A binder for this site on a Pseudomonas GCN5-like N-acetyltransferase faces a mixed chemical problem: aromatic side chains lie among acidic and basic ones, so covering the nonpolar surface also means accommodating nearby charges.

The target sequence is: MAECILMRKALPLAYAPVHWPPGIELRPWNAGRAQAVLALLLSVQQLEAGTQVVSWLQQLAHDAEFDPRLCRLAYDQHGLVGFAMGWTSSFIRHLVVRTDARQQGLGTALLHDLLNVYRYRDEGFVDLTLLADNTDALRLYAKAGMIEVRRYTP

The starting minibinder, 65 residues long, is: MIEKFKDEAEFYRYMRRQLKKYKKDKGKNPSDEDVLKIFNEAKPYLPPRIVKRFNKEEVFRVFLV

Structure prediction before any mutation:
């Protein structure tokens, strides 16, 4: 059975530079964009198959840690291409890039952008969990300076 | 009342919220004793397989930051 890893970055005082690929634009969260975000999350299996937008929005609205300002939506000329979301407890929930747009640095840019949002909010550290066999994400997080704090079996 | 935690990640989020609330309410970081108190209050709601993976050293390593 695959293990899970808790990773952590202690946030430095300085903001990290964010290098967006050409043609990328951030847009704020709103409910009108929820269907595109849900489709992206489903396409990379970050939510259970069959999740419907109304029920997902209700789950977010009832979670005390949901904050639209911690939702980072990256658009290219074809639509939503990347999404990062964190909880107010300094915990990253989602970091995804549309599969046809990978290997262009967008994942790194989204990560640093979200870490900078947490830094702006005066957070001391940021955590996330992931499956240990997700070697691409592990490499991305380790390169960003995240370290393993704990491994556990779900 | 504390909700039951289905996985370790939900427990991590809960502990983060409690420690952040402590800092906001008290104007200072929680001590070792405060972290242990908060963990022990949440511990009965953890599945036994998760509880047995936390000794005092682990609690501090994960939550005393």
């Amino acid at each position: 059975m695959a293990e899970c890893i808790l990773m952590r970055k202690a946030l430095p005082l300085a903001y990290a530079p964010v290098h967006w690929p050409p043609g990328i634009e951030l847009r704020p969260w709103n409910a009108g964009r929820a269907q595109a975000v849900l489709a992206l999350l489903l396409s990379v299996q970050q939510l259970e198959a069959g999740t419907q937008v109304v029920s997902w929005l209700q789950q977010l609205a009832h979670d005390a840690e949901f904050d639209p300002r911690l939702c980072r939506l990256a658009y290219d000329q074809h639509g939503l291409v990347g999404f990062a979301m964190g909880w107010t407890s300094s915990f990253i929930r989602h970091l995804v890039v549309r599969t046809d747009a990978r290997q262009q640095g967008l994942g790194t840019a989204l990560l640093h952008d979200l870490l900078n949002v947490y830094r702006y909010r005066d957070e001391g550290f940021v955590d996330l969990t992931l499956l240990a066999d997700n070697t691409d994400a592990l490499r991305l997080y380790a390169k960003a300076g995240m370290i393993e704090v704990r491994r556990y079996t779900p | 009342m504390i909700e039951k935690f289905k996985d370790e990640a939900e427990f991590y989020r809960y502990m983060r919220r409690q420690l952040k609330k402590y800092k906001k309410d008290k104007g200072k970081n929680p001590s070792d004793e405060d972290v242990l108190k908060i963990f022990n209050e949440a511990k009965p709601y953890l599945p036994p397989r998760i509880v047995k993976r936390f000794n005092k050293e682990e609690v501090f390593r994960v939550f005393l930051v």

All structures and binding changes here are computed, not measured in a laboratory. Each round makes replacements in the parent sequence, the best binder design so far.

Is there any binding benefit from changing glutamate 8 to aspartate, alanine 9 to leucine and valine 62 to leucine? None; the set is a large predicted liability. In the parent, Glu8 forms a salt bridge with target Arg150, which a shorter aspartate may struggle to reach. The variant cannot be placed reliably, however, so the cause is uncertain.

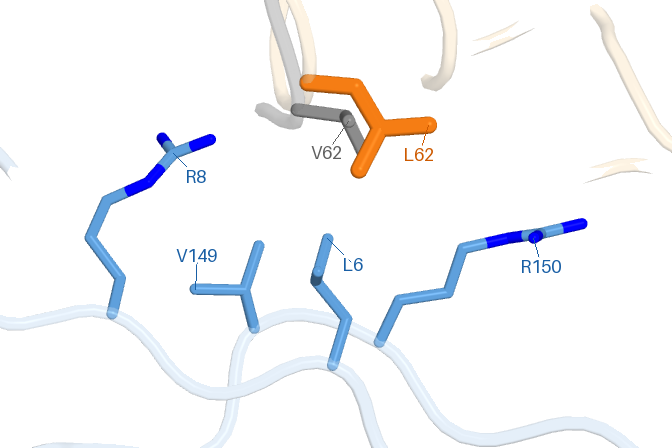
Valine 62 to leucine near target Arg8 and Val149, with the old side chain gray, the new one orange and target residues blue. Each close-up shows one of several predicted models, with close polar atoms joined by dashes; a bond that most other predictions lack is treated as absent in the text.

Does changing glutamate 8 to tyrosine, tyrosine 12 to serine and arginine 53 to tyrosine leave binding intact? No, predicted binding is severely impaired. No dependable complex emerges, but the replacements remove an acid paired with target Arg150 and a ring resting against target Leu6, Phe91 and Tyr152, either of which could matter.

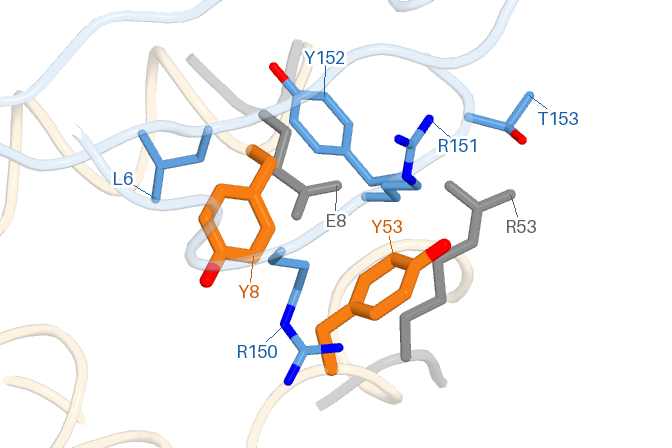
Arginine 53 to tyrosine and glutamate 8 to tyrosine, with target Arg150, Tyr152 and Thr153.

Is binding better or worse after changing tyrosine 12 to phenylalanine, arginine 16 to lysine and arginine 61 to lysine? Better, by prediction, and all three are carried forward. In the binder's first helix, Lys16 keeps the salt bridge to target Asp127, adds hydrogen bonds to the target backbone at Ser89 and Ser90, and avoids the like charge of target Arg8. That may outweigh Phe12 losing tyrosine's hydrogen bond to target Arg150, though no replacement is tested alone.

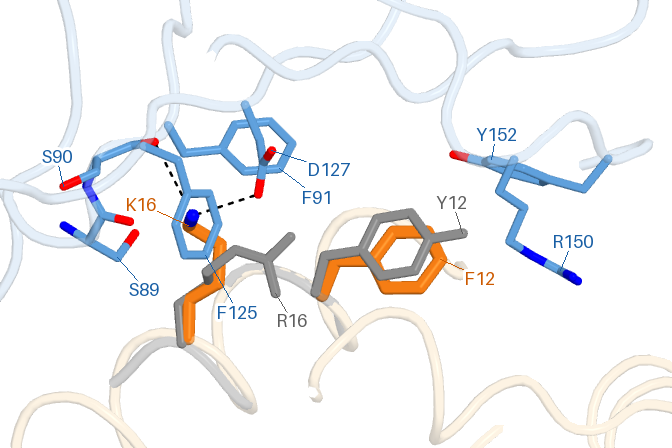
Arginine 16 to lysine and tyrosine 12 to phenylalanine, with target Ser89, Ser90, Asp127 and Arg150.

Does binding gain anything from alanine 9 to glutamate? Yes, there is a predicted benefit, and Glu9 joins the parent sequence. Alanine only grazes the target, whereas glutamate reaches from the first helix to lie against target Phe91 and hydrogen-bond to Thr129. Its length and polar tip probably both help.

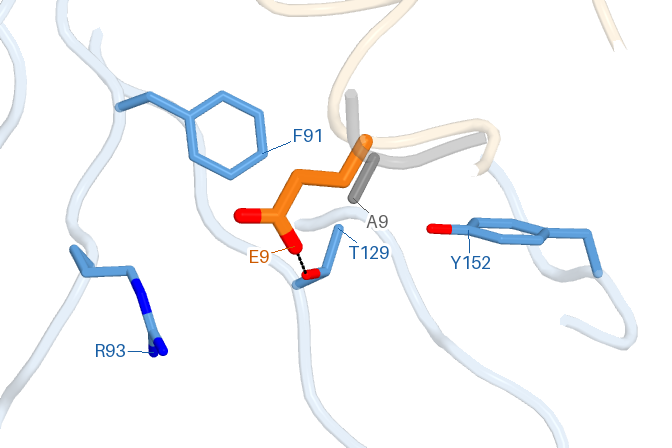
Alanine 9 to glutamate, with target Phe91 and Thr129.

Does binding survive changing glutamate 8 to tryptophan, phenylalanine 12 to tyrosine and arginine 17 to serine? No, it is predicted to suffer greatly. Salt bridges from binder positions 8 and 17 to target Arg150 and Glu65 disappear, and the binder shifts. A new hydrogen bond from Tyr12 to target Asp127 apparently cannot compensate.

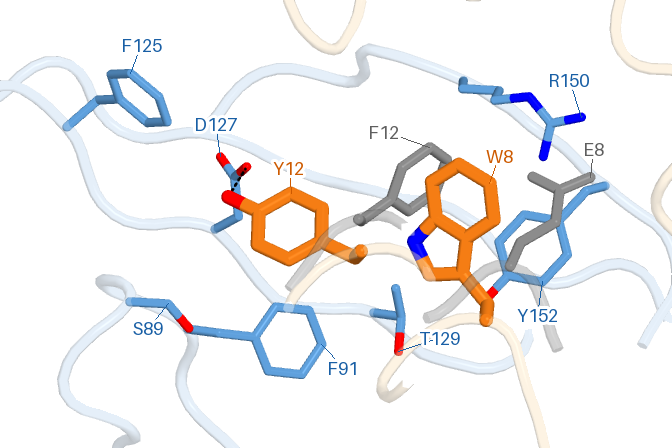
Phenylalanine 12 to tyrosine and glutamate 8 to tryptophan, with target Asp127, Arg150 and Tyr152.

Is the binder better or worse off after changing glutamate 9 to aspartate, arginine 53 to lysine and glutamate 57 to arginine? Far worse in the prediction, which finds no trustworthy arrangement. The parent's Glu57 pairs with target Arg150, so reversing its charge plausibly turns attraction into repulsion.

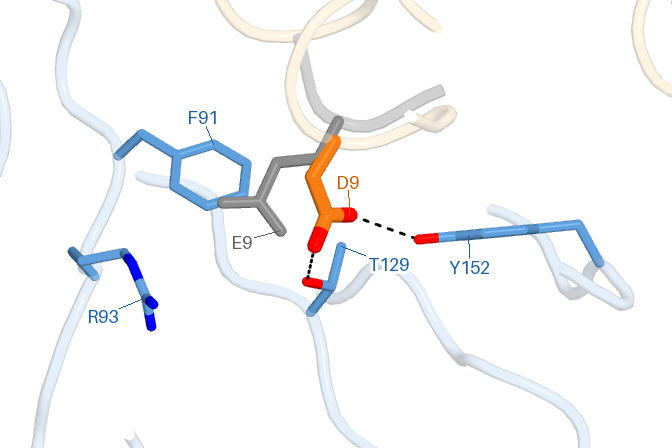
Glutamate 9 to aspartate, with target Phe91 and Thr129.

Is there any benefit from changing glutamate 8 to phenylalanine, phenylalanine 54 to glutamine and glutamate 57 to serine? None; the computed penalty is large. The variant's placement is unresolved, but it lacks the acids that pair with target Arg150 in the parent, a likely cost.

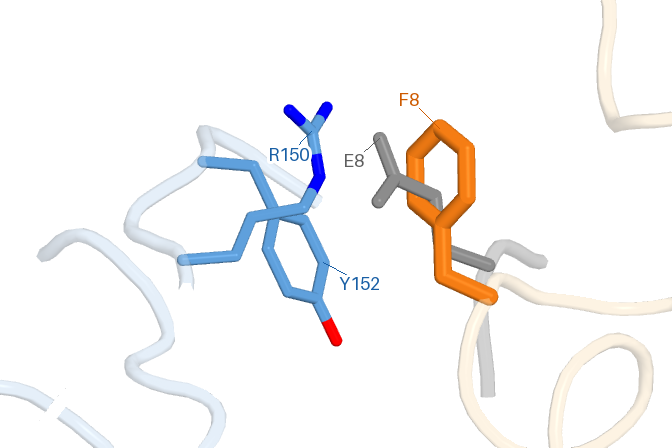
Glutamate 8 to phenylalanine, overlaid on the parent's pose beside target Arg150 and Tyr152.

Does phenylalanine 54 to tyrosine leave binding intact? No, it impairs predicted binding. This binder loop residue goes from brushing target Arg150 to packing against it with a hydrogen bond. Meanwhile binder Glu57 and Val59 lose their salt bridge and packing with that arginine, apparently a poor exchange.

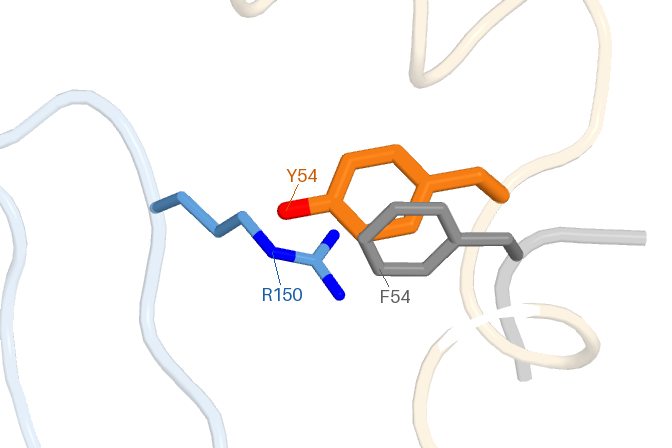
Phenylalanine 54 to tyrosine beside target Arg150.

With arginine 53 to glycine, does the binder hold the target more or less tightly than the parent does? Less tightly, as modelled. In the binder's third helix, glycine removes a like charge near target Arg150 and hydrogen-bonds to it through the backbone. But arginine's bond to the backbone of target Thr153 goes, as do the links from binder Glu9 to target Thr129 and binder Glu57 to target Arg150, which may cost more.

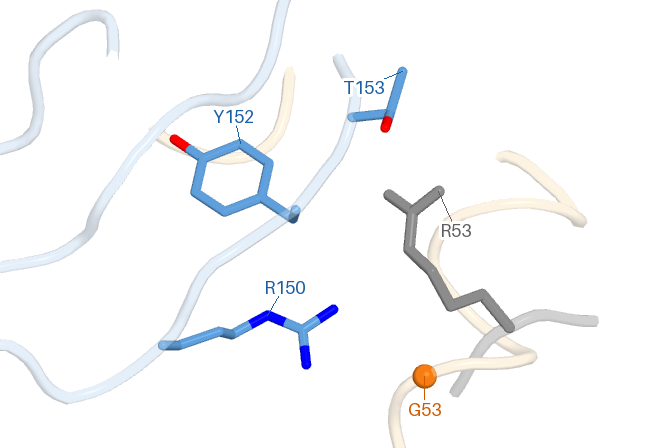
Arginine 53 to glycine, with target Arg150 and Thr153.

Is anything gained by changing glutamate 8 to aspartate, arginine 17 to tyrosine and lysine 20 to arginine? No, predicted binding falls sharply. Arg20 preserves the salt bridge to target Glu123, but Asp8 no longer pairs with target Arg150, and Tyr17 lets go of target Glu65. At binder position 8, reach seems to matter as well as charge.

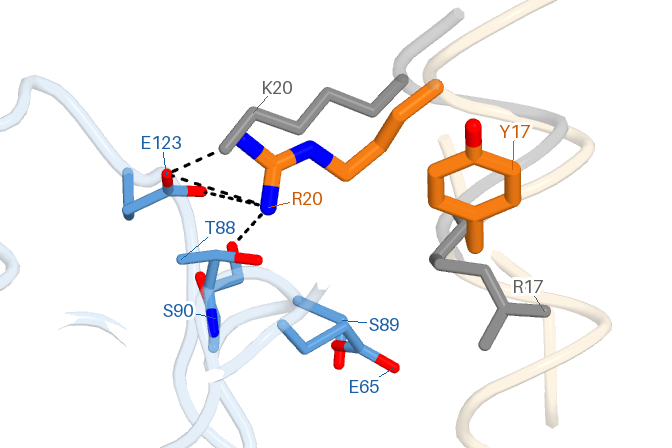
Lysine 20 to arginine and arginine 17 to tyrosine, with target Glu65 and Glu123.

Does glutamate 33 to aspartate leave binding intact? Yes, predicted binding is essentially untouched, and the parent sequence stays as it is. Neither side chain, on the binder's second helix, makes lasting contact with the target.

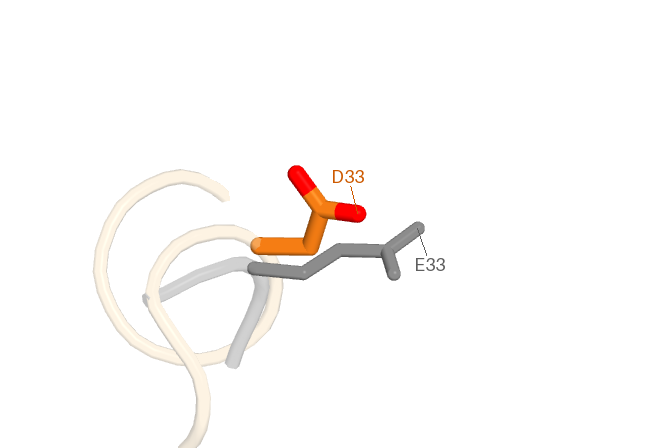
Glutamate 33 to aspartate, with no target residue near enough to draw.

Is binding better or worse after changing phenylalanine 11 to leucine, arginine 53 to glycine and phenylalanine 54 to tyrosine? Better, by prediction, and this becomes the parent sequence. Binder Gly53 and Tyr54 both hydrogen-bond to target Arg150, while binder Glu58 takes over the salt bridge from Glu57. Gly53 and Tyr54 are each unfavorable alone, so they may cooperate, or Leu11, which has no stable target contact, may adjust the binder's own packing. The contacts cannot settle which.

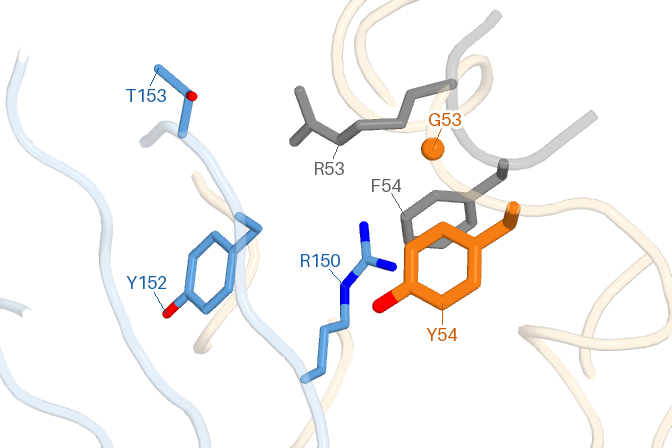
Arginine 53 to glycine and phenylalanine 54 to tyrosine, with target Arg150, Tyr152 and Thr153.

Does binding benefit from changing phenylalanine 12 to methionine, lysine 61 to glycine and valine 65 to isoleucine? No, the set is a major predicted liability. Met12 still touches target Leu6 and Phe91 but loses Thr129, Arg150 and Tyr152, suggesting that a broad ring fills this space better. Gly61 also gives up a hydrogen bond to the backbone of target Val149.

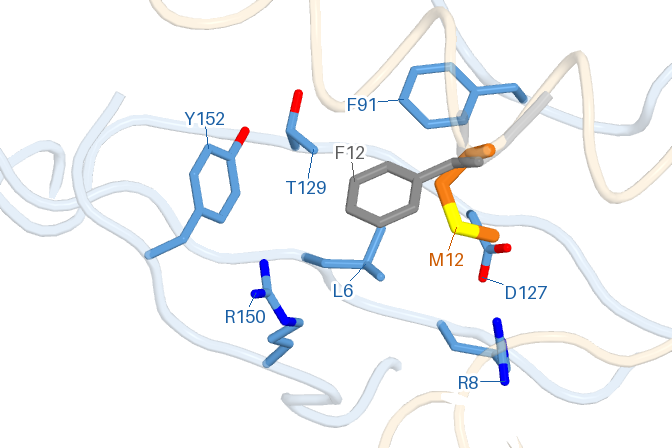
Phenylalanine 12 to methionine, with target Leu6, Phe91, Thr129 and Tyr152.

Is binding preserved on changing lysine 16 to phenylalanine, tyrosine 54 to tryptophan and lysine 61 to valine? No, it is expected to weaken greatly. Phe16 rests on target Phe125 but cannot pair with Asp127, while Trp54 and Val61 lose hydrogen bonds to target Arg150 and Val149. Nonpolar contact seems a poor substitute for these polar links.

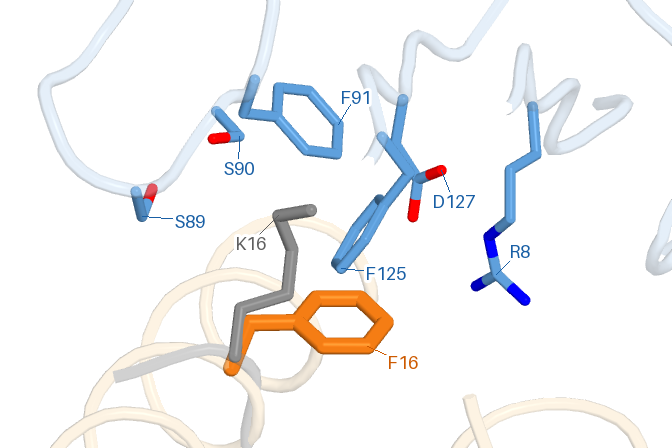
Lysine 16 to phenylalanine, with target Phe125 and Asp127.

Is the binder better or worse off after changing glutamate 8 to proline, arginine 49 to asparagine and glutamate 58 to lysine? Far worse, by prediction, with no reliable bound structure to inspect. Both acids that pair with target Arg150 in the parent are gone, and proline may also distort the binder's first helix.

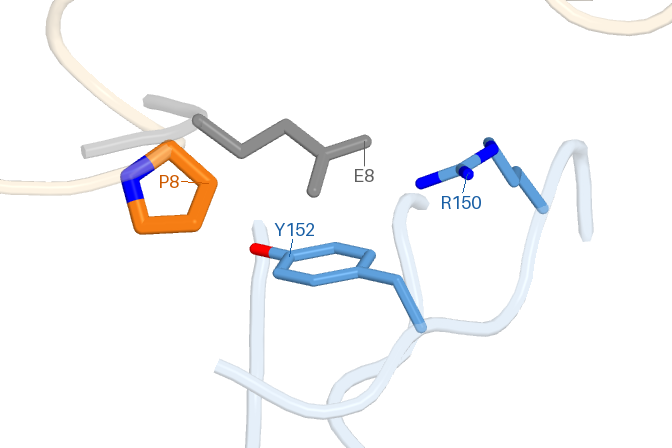
Glutamate 8 to proline, with target Arg150 and Tyr152.

Is there any benefit from changing glutamate 9 to serine, lysine 16 to arginine and valine 62 to leucine? None; computed binding is far weaker. Binder Ser9 no longer reaches target Phe91. Arg16 keeps the positive charge, yet loses the salt bridge to target Asp127 and approaches target Arg8, so its bulkier head may fit less well than lysine's.

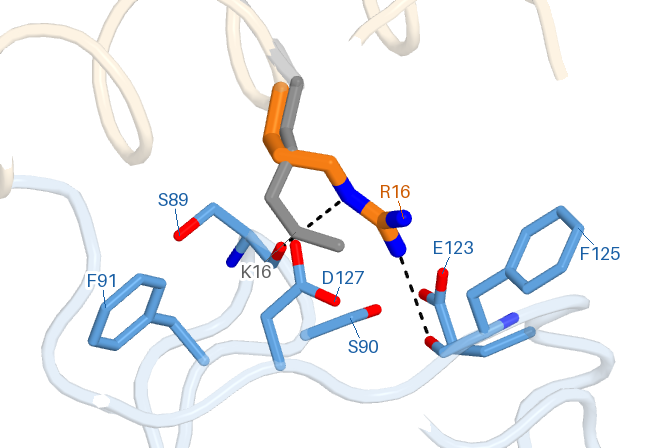
Lysine 16 to arginine, with target Ser89, Ser90, Phe125 and Asp127.

Does changing lysine 16 to threonine, lysine 61 to methionine and valine 62 to tyrosine leave binding intact? No, predicted binding drops steeply. Short, neutral Thr16 cannot form the salt bridge to target Asp127, and Met61 loses the hydrogen bond to target Val149. Binder Phe12 also slips away from target Thr129, Arg150 and Tyr152, so several losses may contribute.

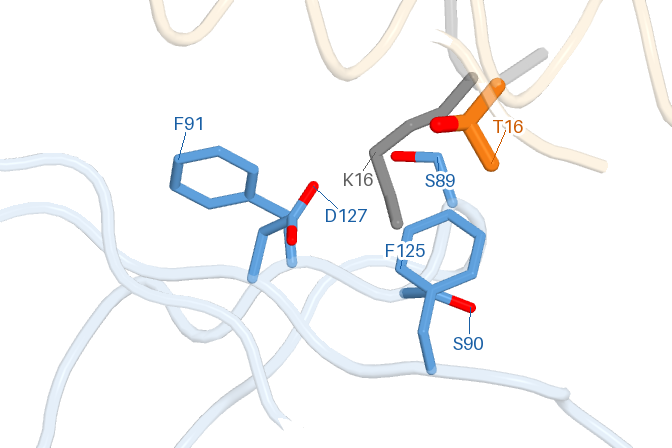
Lysine 16 to threonine, with target Ser89, Phe125 and Asp127.

The best design overall carries Glu9, Leu11, Phe12, Lys16, Gly53, Tyr54 and Lys61. Its interface is modelled with confidence, and it is predicted to bind far better than the starting minibinder.

Its sequence is: MIEKFKDEEELFRYMKRQLKKYKKDKGKNPSDEDVLKIFNEAKPYLPPRIVKGYNKEEVFKVFLV

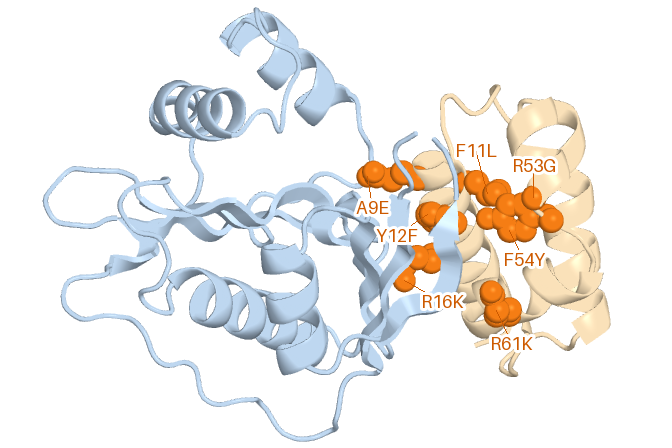
The whole final complex, with the target pale blue, the binder pale orange and side chains that differ from the start as orange spheres.

Against this target, the predictions favor a binder whose first helix sets an aromatic ring among matched charges. Binder Phe12 covers target Leu6, Phe91, Thr129, Arg150 and Tyr152, and Glu9 is long enough to reach target Phe91. Binder Arg13, Arg17 and Lys20 meet the target acids Asp63, Glu65 and Glu123. Position 16 appears best served by lysine, which both pairs with target Asp127 and hydrogen-bonds to the nearby backbone.

Around target Arg150, the predictions favor glutamates at binder positions 8 and 58, along with hydrogen bonds from Gly53 and Tyr54, which help here only when introduced together with Leu11. Binder Lys61 and Val62 add hydrogen bonds to target Val149 and Arg8, and Val65 rests against target Phe125. Although the evidence comes from combined replacements, the predictions argue against shortening Glu8, removing or reversing the acidic charges facing target Arg150, giving up the ring at binder position 12, or replacing Lys16, even with arginine.